# A nanobody against a GFA family protein

The target is a GFA family protein from Hyphomicrobiales: MNQHAHLEGGCQCGAVRYRLTTQPRWVGHCHCRMCQKAHGAPLVSWVAVPSNSVVFTKGLLKYYRSSEKAERGFCPECGTPIACVPASRPGEAPSIDLALATFDDPRTFAPMMHVWCDSAMPWLPINDHLPRFGQGITADDAAE

The starting nanobody, numbered sequentially rather than by an antibody scheme: EVQLVESGGGLVQAGGSLRLSCVASGINVRESALAWYRQPPGNERDWVATIFFKYKDYADSVKGRFTVSRDNAKNTLYLQMNSLEPEDTATYYCWDQLYPIWGQGTLVTVSS

Here is the predicted structure of the unmutated complex.
């Protein structure tokens, strides 16, 4: 019951609001260049859930297809980047990543890993003991 | 509810071995970022080892002596501790990064 993180968030201006209906699948730090550019930041922390676990309680995101593999959702009024939707793989349920910093209480989430560390900014050292992947986590990485 | 229950601690002579277990419920260890920490008497809690999918990493002080592993069918995390030294004396804790909860810990005492 009280193991749930605070599960609501939204954009800076309040035009877009969302709520999760389930616990996060993964929470992690992405250092890739696409995330860096999309957010103007050295990394972006993401909360990953099944797509059907997100309810937009106010407003809708506008999407930009940043690659053949991903669309990025942001508030059309204030520009707050909120979502990244990776292309579905065969046999995988659709998922969505929500920017951790757009949750109402982002401190309740604990990131589990760093991905795309090959692109990490050298002036921002990683000093935790979390798993570090040079690129994304592949099906081979998870197959174990 | 997520629970982590450590066991396998005890008294062992220097040079000996122990295997610690951490039985998890409410999470799937296959997909979890899990770690072992230890707290020596009168000291702060120190990181020992991390496992997440194929990724494993160790504190310098235990590399080559300790091995972290898991059994997905038993939903259990292990720490195999070989060539134990008195400095390894500590309460050992299992940790799930996503639900930051600790178990009760299991005491390891290494006599000289």
């Amino acid at each position: 019951m009280n193991q749930h993180a605070h599960l609501e968030g939204g954009c800076q201006c309040g035009a877009v609001r969302y709520r999760l209906t389930t616990q996060p699948r993964w929470v992690g730090h992405c250092h890739c260049r696409m995330c860096q550019k999309a957010h103007g930041a050295p990394l972006v922390s993401w909360v990953a859930v099944p797509s059907n676990s997100v309810v937009f309680t106010k407003g809708l995101l506008k999407y930009y297809r940043s690659s053949e593999k991903a669309e990025r959702g942001f508030c059309p009024e204030c520009g707050t980047p909120i979502a990244c939707v990776p292309a579905s793989r065969p046999g995988e349920a659709p998922s969505i990543d929500l920017a951790l910093a757009t949750f109402d209480d982002p401190r309740t989430f604990a990131p589990m890993m760093h991905v795309w560390c090959d692109s990490a900014m050298p002036w921002l050292p990683i000093n935790d003991h979390l798993p570090r992947f040079g690129q994304g986590i592949t099906a081979d990485d998870a197959a174990e | 509810e997520v629970q982590l229950v450590e066991s396998g601690g005890g008294l062992v002579q220097a040079g000996g071995s122990l295997r610690l277990s951490c039985v998890a419920s409410g999470i799937n260890v296959r997909e979890s970022a899990l770690a072992w920490y230890r707290q020596p008497p009168g000291n702060e809690r120190d990181w020992v080892a991390t496992i997440f999918f194929k990724y494993k990493d160790y504190a310098d002080s235990v590399k080559g002596r300790f091995t972290v592993s898991r059994d997905n069918a038993k939903n259990t995390l292990y720490l195999q501790m070989n060539s134990l030294e008195p400095e390894d004396t500590a309460t050992y804790y299992c940790w799930d990064q996503l639900y930051p909860i600790w178990g009760q810990g299991t005491l390891v005492t290494v006599s000289s």

All structures and binding changes here are computed predictions, not laboratory measurements.

## CDR2 and its surroundings

The first design changes threonine 50 to tyrosine, phenylalanine 53 to tryptophan and tyrosine 55 to alanine, and it scores below the start. Originally, these CDR2 residues hydrogen-bond to the target's His129 backbone (Thr50), lie against its Trp26 and Ile137 (Phe53), and cover its Pro131 to Phe133 (Tyr55). The variant has no reliable placement, and no single substitution can be blamed.

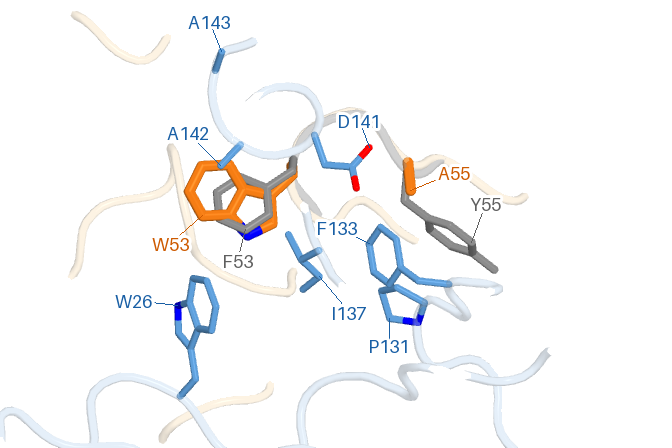
Phenylalanine 53 to tryptophan and tyrosine 55 to alanine, overlaid on the earlier pose, with old side chains gray, new ones orange and target residues, including Trp26 and Pro131, blue. Only one of the repeated predictions is pictured each time, with dashes for its possible hydrogen bonds; a bond that most other predictions lack is treated as absent in the text.

Changing alanine 33 to tryptophan in CDR1 is predicted to impair binding. The small alanine rests against the target's Met112. With tryptophan the pose becomes uncertain, perhaps because there is no room for so large a ring.

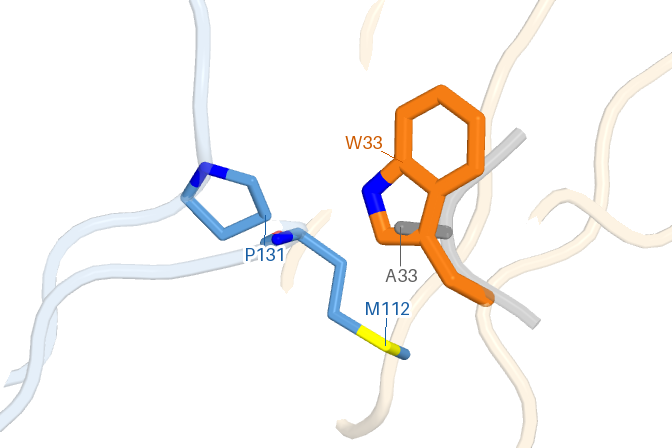
Alanine 33 to tryptophan, beside target Met112 and Pro131.

With lysine 54 to tyrosine and tyrosine 55 to asparagine, predicted affinity decreases. Lys54 had hydrogen-bonded to the target's Asp140 backbone. The pair removes both a positive charge near that acidic residue and the ring over target Pro131, and no dependable pose emerges.

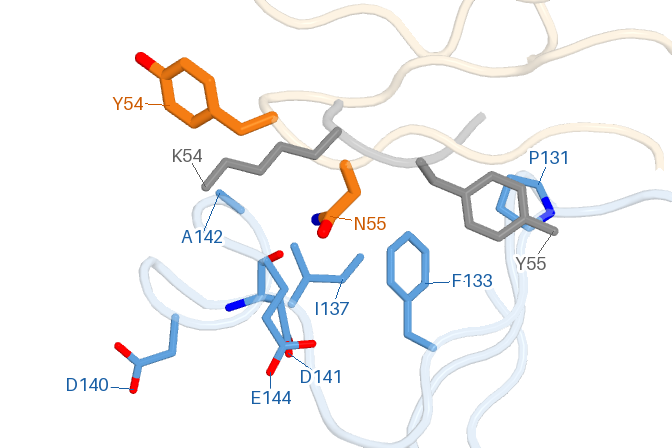
Lysine 54 to tyrosine and tyrosine 55 to asparagine, near target Pro131 and Asp140.

Tyrosine 55 to lysine, with leucine 98 to isoleucine and tyrosine 99 to arginine in CDR3, is predicted to be damaging. Leu98 had contacted the target's Met112, while Tyr99 only grazed its Gln3. Lysine might sit poorly near target Arg132, but the placement is too uncertain to tell.

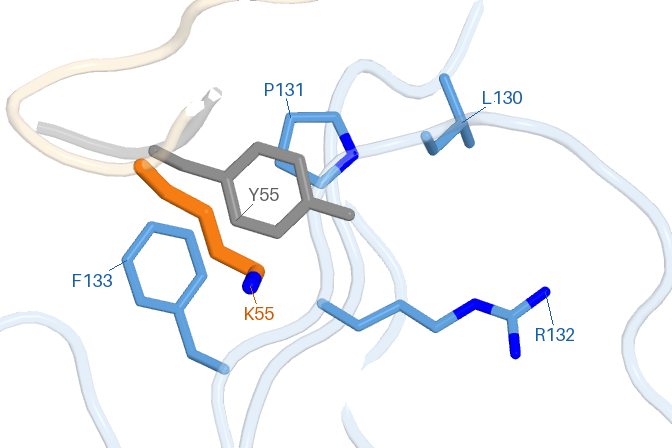
Tyrosine 55 to lysine, beside target Pro131, Arg132 and Phe133.

Phenylalanine 52 to leucine plus tyrosine 99 to histidine scores about level with the running best, still the starting design, which stays. Leucine keeps the ring's hydrophobic contacts with target Met112, Met113, Pro131 and Phe133 but no longer reaches Ile137. His99 only brushes target Gln23, and the binder's Leu98 loses target Met112.

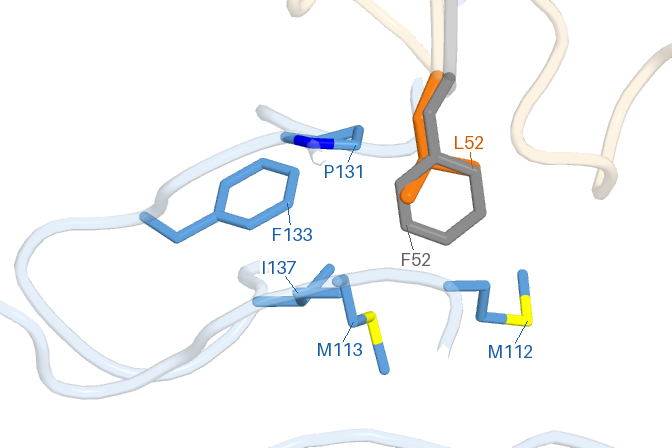
Phenylalanine 52 to leucine, among target Met112, Met113, Phe133 and Ile137.

Tyrosine 55 to histidine alone is predicted to diminish binding, and the pose is unreliable. The smaller, more polar ring may be a poor replacement over the target's Pro131 and Phe133, since proline stacks well against electron-rich rings such as tyrosine's.

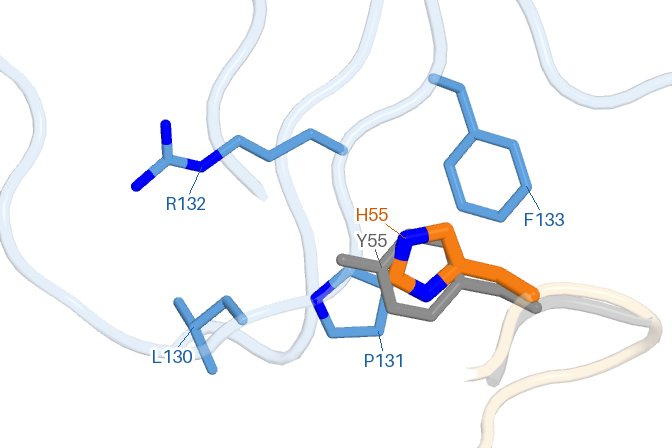
Tyrosine 55 to histidine, beside target Pro131 and Phe133.

## CDR3 and the surface around target Met112

On its own, leucine 98 to isoleucine scores below the running best. Leucine lies against the target's Met112, whereas its isomer yields no trustworthy pose. The two are similarly hydrophobic, so branching next to the backbone may be the difficulty.

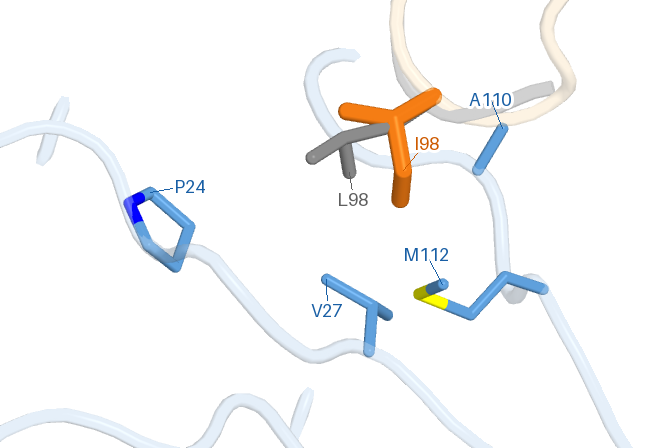
Leucine 98 to isoleucine, near target Val27 and Met112.

Combining phenylalanine 52 to leucine, tyrosine 55 to phenylalanine and tyrosine 99 to leucine is predicted to be tolerated, with no gain to carry forward. Leu52 again misses target Ile137, and Leu99 finds no lasting partner. Phe55 keeps tyrosine's contacts with target Pro131 to Phe133, suggesting that the ring matters more than the hydroxyl.

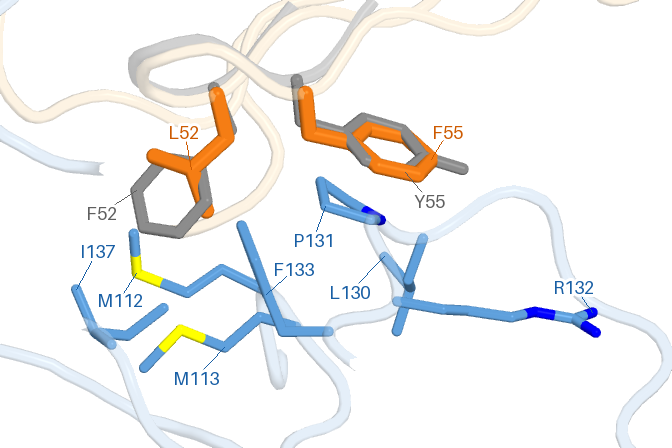
Phenylalanine 52 to leucine and tyrosine 55 to phenylalanine, near target Met112, Pro131 and Phe133.

Leucine 98 to methionine is predicted to improve binding, and this design becomes the running best. Methionine keeps target Met112, reaches Trp26 and Val27, and forms a backbone-to-backbone hydrogen bond with Ala110. Its flexible, unbranched chain seems to fit this hydrophobic surface. The gain comes although the binder's Thr50, Phe53 and Tyr55 lose contact with the target's His129 backbone, Trp26 and Arg132, respectively.

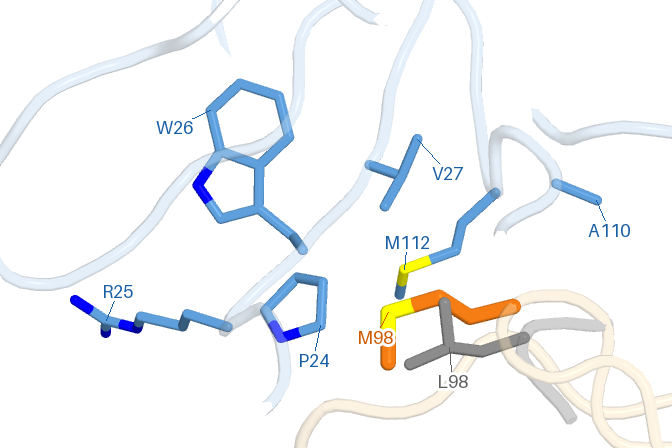
Leucine 98 to methionine, among target Trp26, Val27, Ala110 and Met112.

Predicted affinity decreases on changing that methionine 98 to arginine. Arginine touches target Ala110 and Met112 but gives up Trp26, Val27 and the backbone bond. The binder's Gln97 also loses its hydrogen bond to target Pro111, though Thr50 regains its own. Length alone appears insufficient when the side chain ends in a charge.

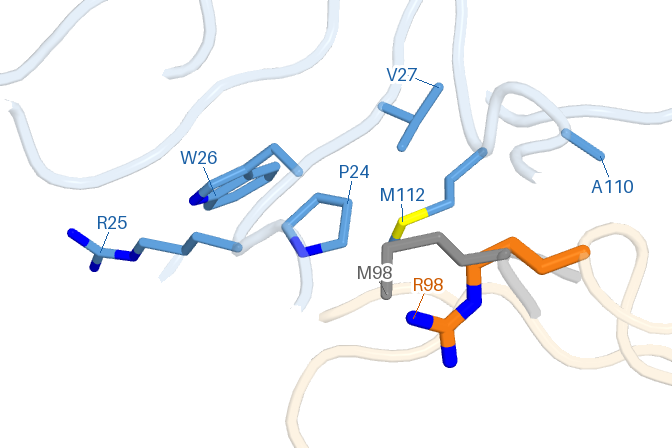
Methionine 98 to arginine, near target Val27, Ala110 and Met112.

## CDR2, CDR1 and the region of target Trp26

A design with phenylalanine 52 to leucine, phenylalanine 53 to leucine and tyrosine 55 to serine scores far below the running best. These rings had covered target residues from Met112 and Pro131 to Ile137 and Ala142. Removing them together may leave too little hydrophobic surface, and the pose is unresolved.

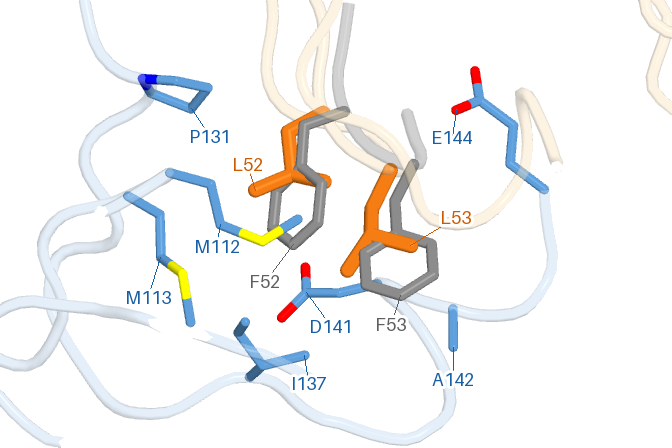
Phenylalanines 52 and 53 to leucine, near target Met112, Pro131 and Ile137.

Phenylalanine 53 to leucine with aspartate 57 to lysine is predicted to boost binding, and both join Met98 in the running best. Leu53 keeps target Ile137, Asp141 and Ala142 and adds Trp26, which the binder's Phe52 now also touches. The binder's Glu31 gains a salt bridge with target Arg25 and a backbone hydrogen bond to Trp26. Position 57 has no stable contact before or after, but the credit cannot be divided.

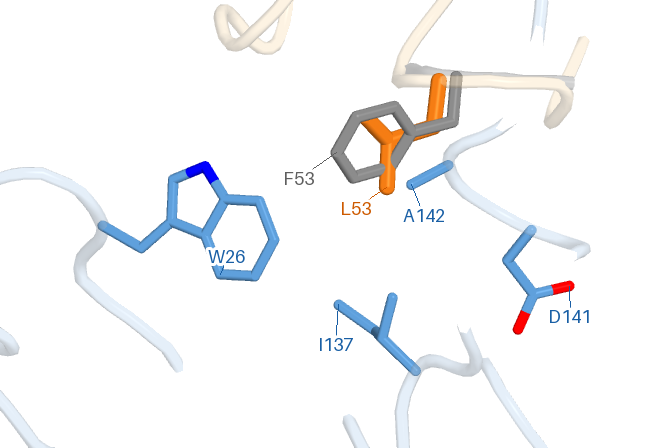
Phenylalanine 53 to leucine, among target Trp26, Ile137, Asp141 and Ala142.

Phenylalanine 52 to leucine together with tyrosine 55 to serine is predicted to be severely damaging. The nanobody adopts a different pose, in which Leu52 retains only target Trp26 and Ile137, and Ser55 leaves Pro131 to skim the region of Asp140. The two rings may jointly hold CDR2 in place.

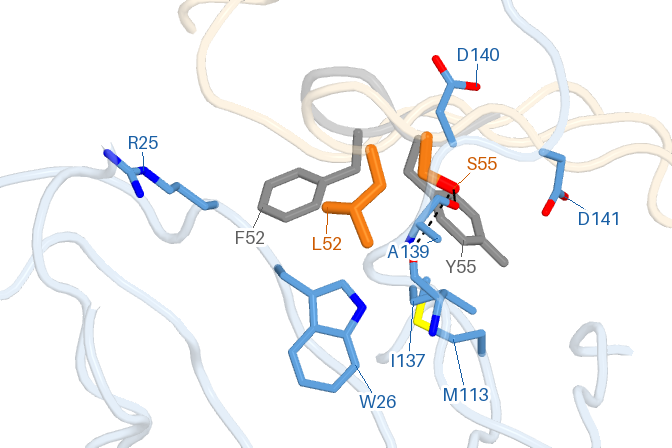
Phenylalanine 52 to leucine and tyrosine 55 to serine, with the old binder overlaid on the new pose, near target Trp26, Ile137 and Asp140.

Glutamate 31 to threonine with phenylalanine 52 to leucine is predicted to impair binding. Thr31 loses the bonds to target Arg25 and Trp26 and only grazes Met112, while Leu52 gives up Trp26, Met112 and Ile137. Either loss could contribute.

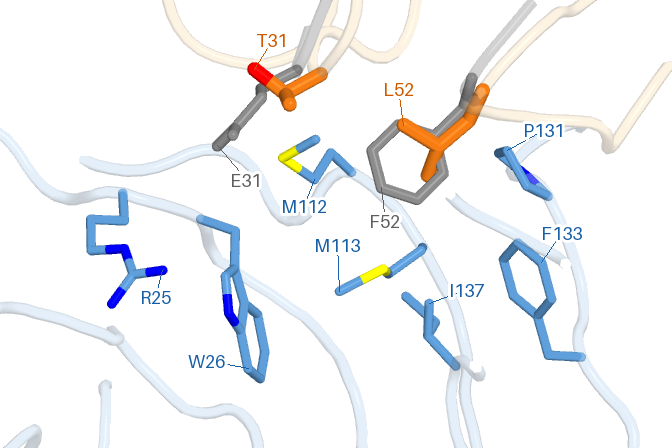
Glutamate 31 to threonine and phenylalanine 52 to leucine, near target Arg25, Trp26 and Met112.

After tyrosine 55 to methionine and tyrosine 99 to methionine, predicted affinity decreases sharply. Met55 trades target Pro131 for Phe133, and Met99 makes no lasting contact. The binder's Glu31 loses its bonds, Met98 loses target Trp26, and Lys57 sits near the like-charged target Arg132. Thr50 recovers its hydrogen bond, which does not compensate.

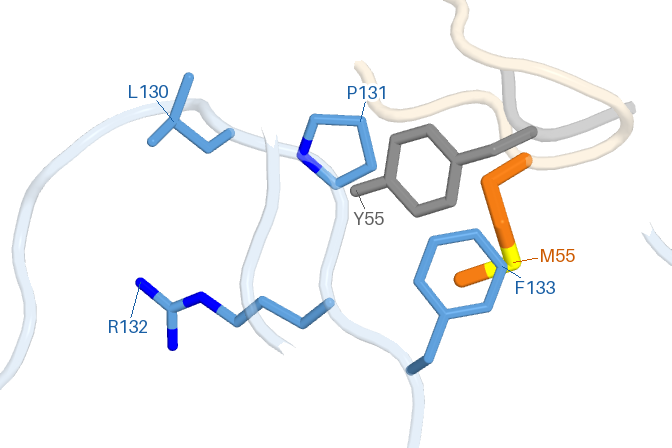
Tyrosine 55 to methionine, beside target Pro131, Arg132 and Phe133.

## CDR3 and the target loop from Arg107 to Met112

Threonine 50 to serine plus glutamine 97 to leucine scores far below the running best, with no credible pose. Thr50 had rested on target Pro131, and Gln97 had hydrogen-bonded to the Pro111 backbone while touching Met112 and Leu130. Leucine's side chain cannot make that bond, a plausible cause, though serine's missing methyl may also matter.

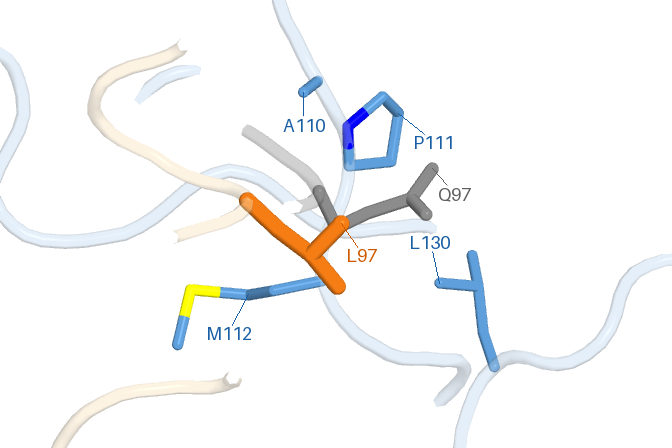
Glutamine 97 to leucine, near target Pro111, Met112 and Leu130.

Glutamate 31 to threonine, tyrosine 99 to phenylalanine and proline 100 to glutamine are together predicted to improve binding greatly, giving a new running best. Where Tyr99 only brushed the target, Phe99 settles against its Gln23 and Phe109. Pro100 had no stable partner, whereas Gln100 hydrogen-bonds to the backbone of target Arg107 and Thr108 and touches Ala110. Thr31 again forfeits the salt bridge, and the binder's Phe52 and Gln97 lose target Trp26 and Met112, respectively. The new CDR3 contacts probably outweigh these losses, although no substitution is tested alone.

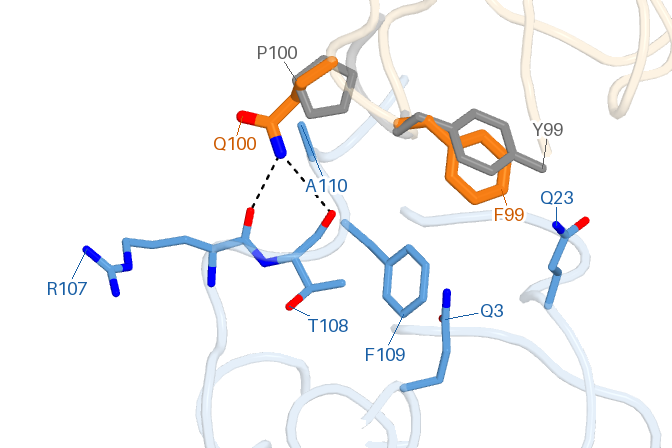
Tyrosine 99 to phenylalanine and proline 100 to glutamine, near target Gln23, Arg107, Thr108 and Phe109.

## The whole interface

The best design overall carries Thr31, Leu53, Lys57, Met98, Phe99 and Gln100, and scores far above the start with a confidently modelled interface: EVQLVESGGGLVQAGGSLRLSCVASGINVRTSALAWYRQPPGNERDWVATIFLKYKKYADSVKGRFTVSRDNAKNTLYLQMNSLEPEDTATYYCWDQMFQIWGQGTLVTVSS

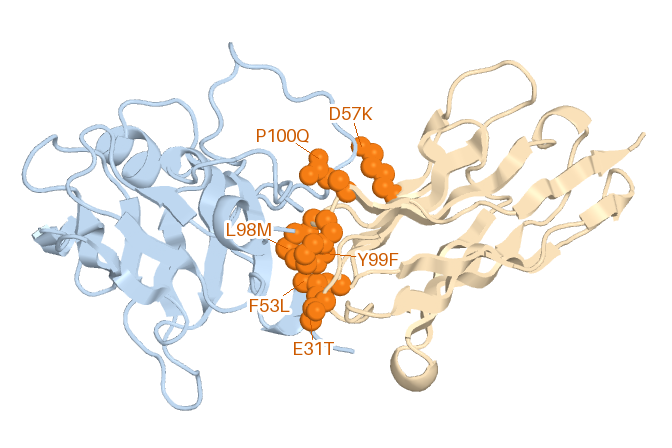
The final complex, with the target pale blue, the binder pale orange and side chains that differ from the start as orange spheres.

The predictions favor hydrophobic coverage by CDR2: Phe52 against the target's Met112, Met113, Pro131, Phe133 and Ile137, leucine at 53 against its Ile137, and tyrosine or perhaps phenylalanine at 55 over its Pro131. Beside these, the binder's Lys54 forms a salt bridge with target Asp140.

In CDR3, they favor a flexible, nonpolar methionine at 98 against target Val27, Phe109 and Met112, and phenylalanine at 99 against Phe109. Glutamines at 97 and 100 supply hydrogen bonds to the target loop's backbone.

They argue against great bulk at binder position 33, isoleucine or arginine at 98, and histidine or non-aromatic residues at 55. With less certainty, they also discourage giving up the amide at 97, or the ring at 52 once Leu53 is present.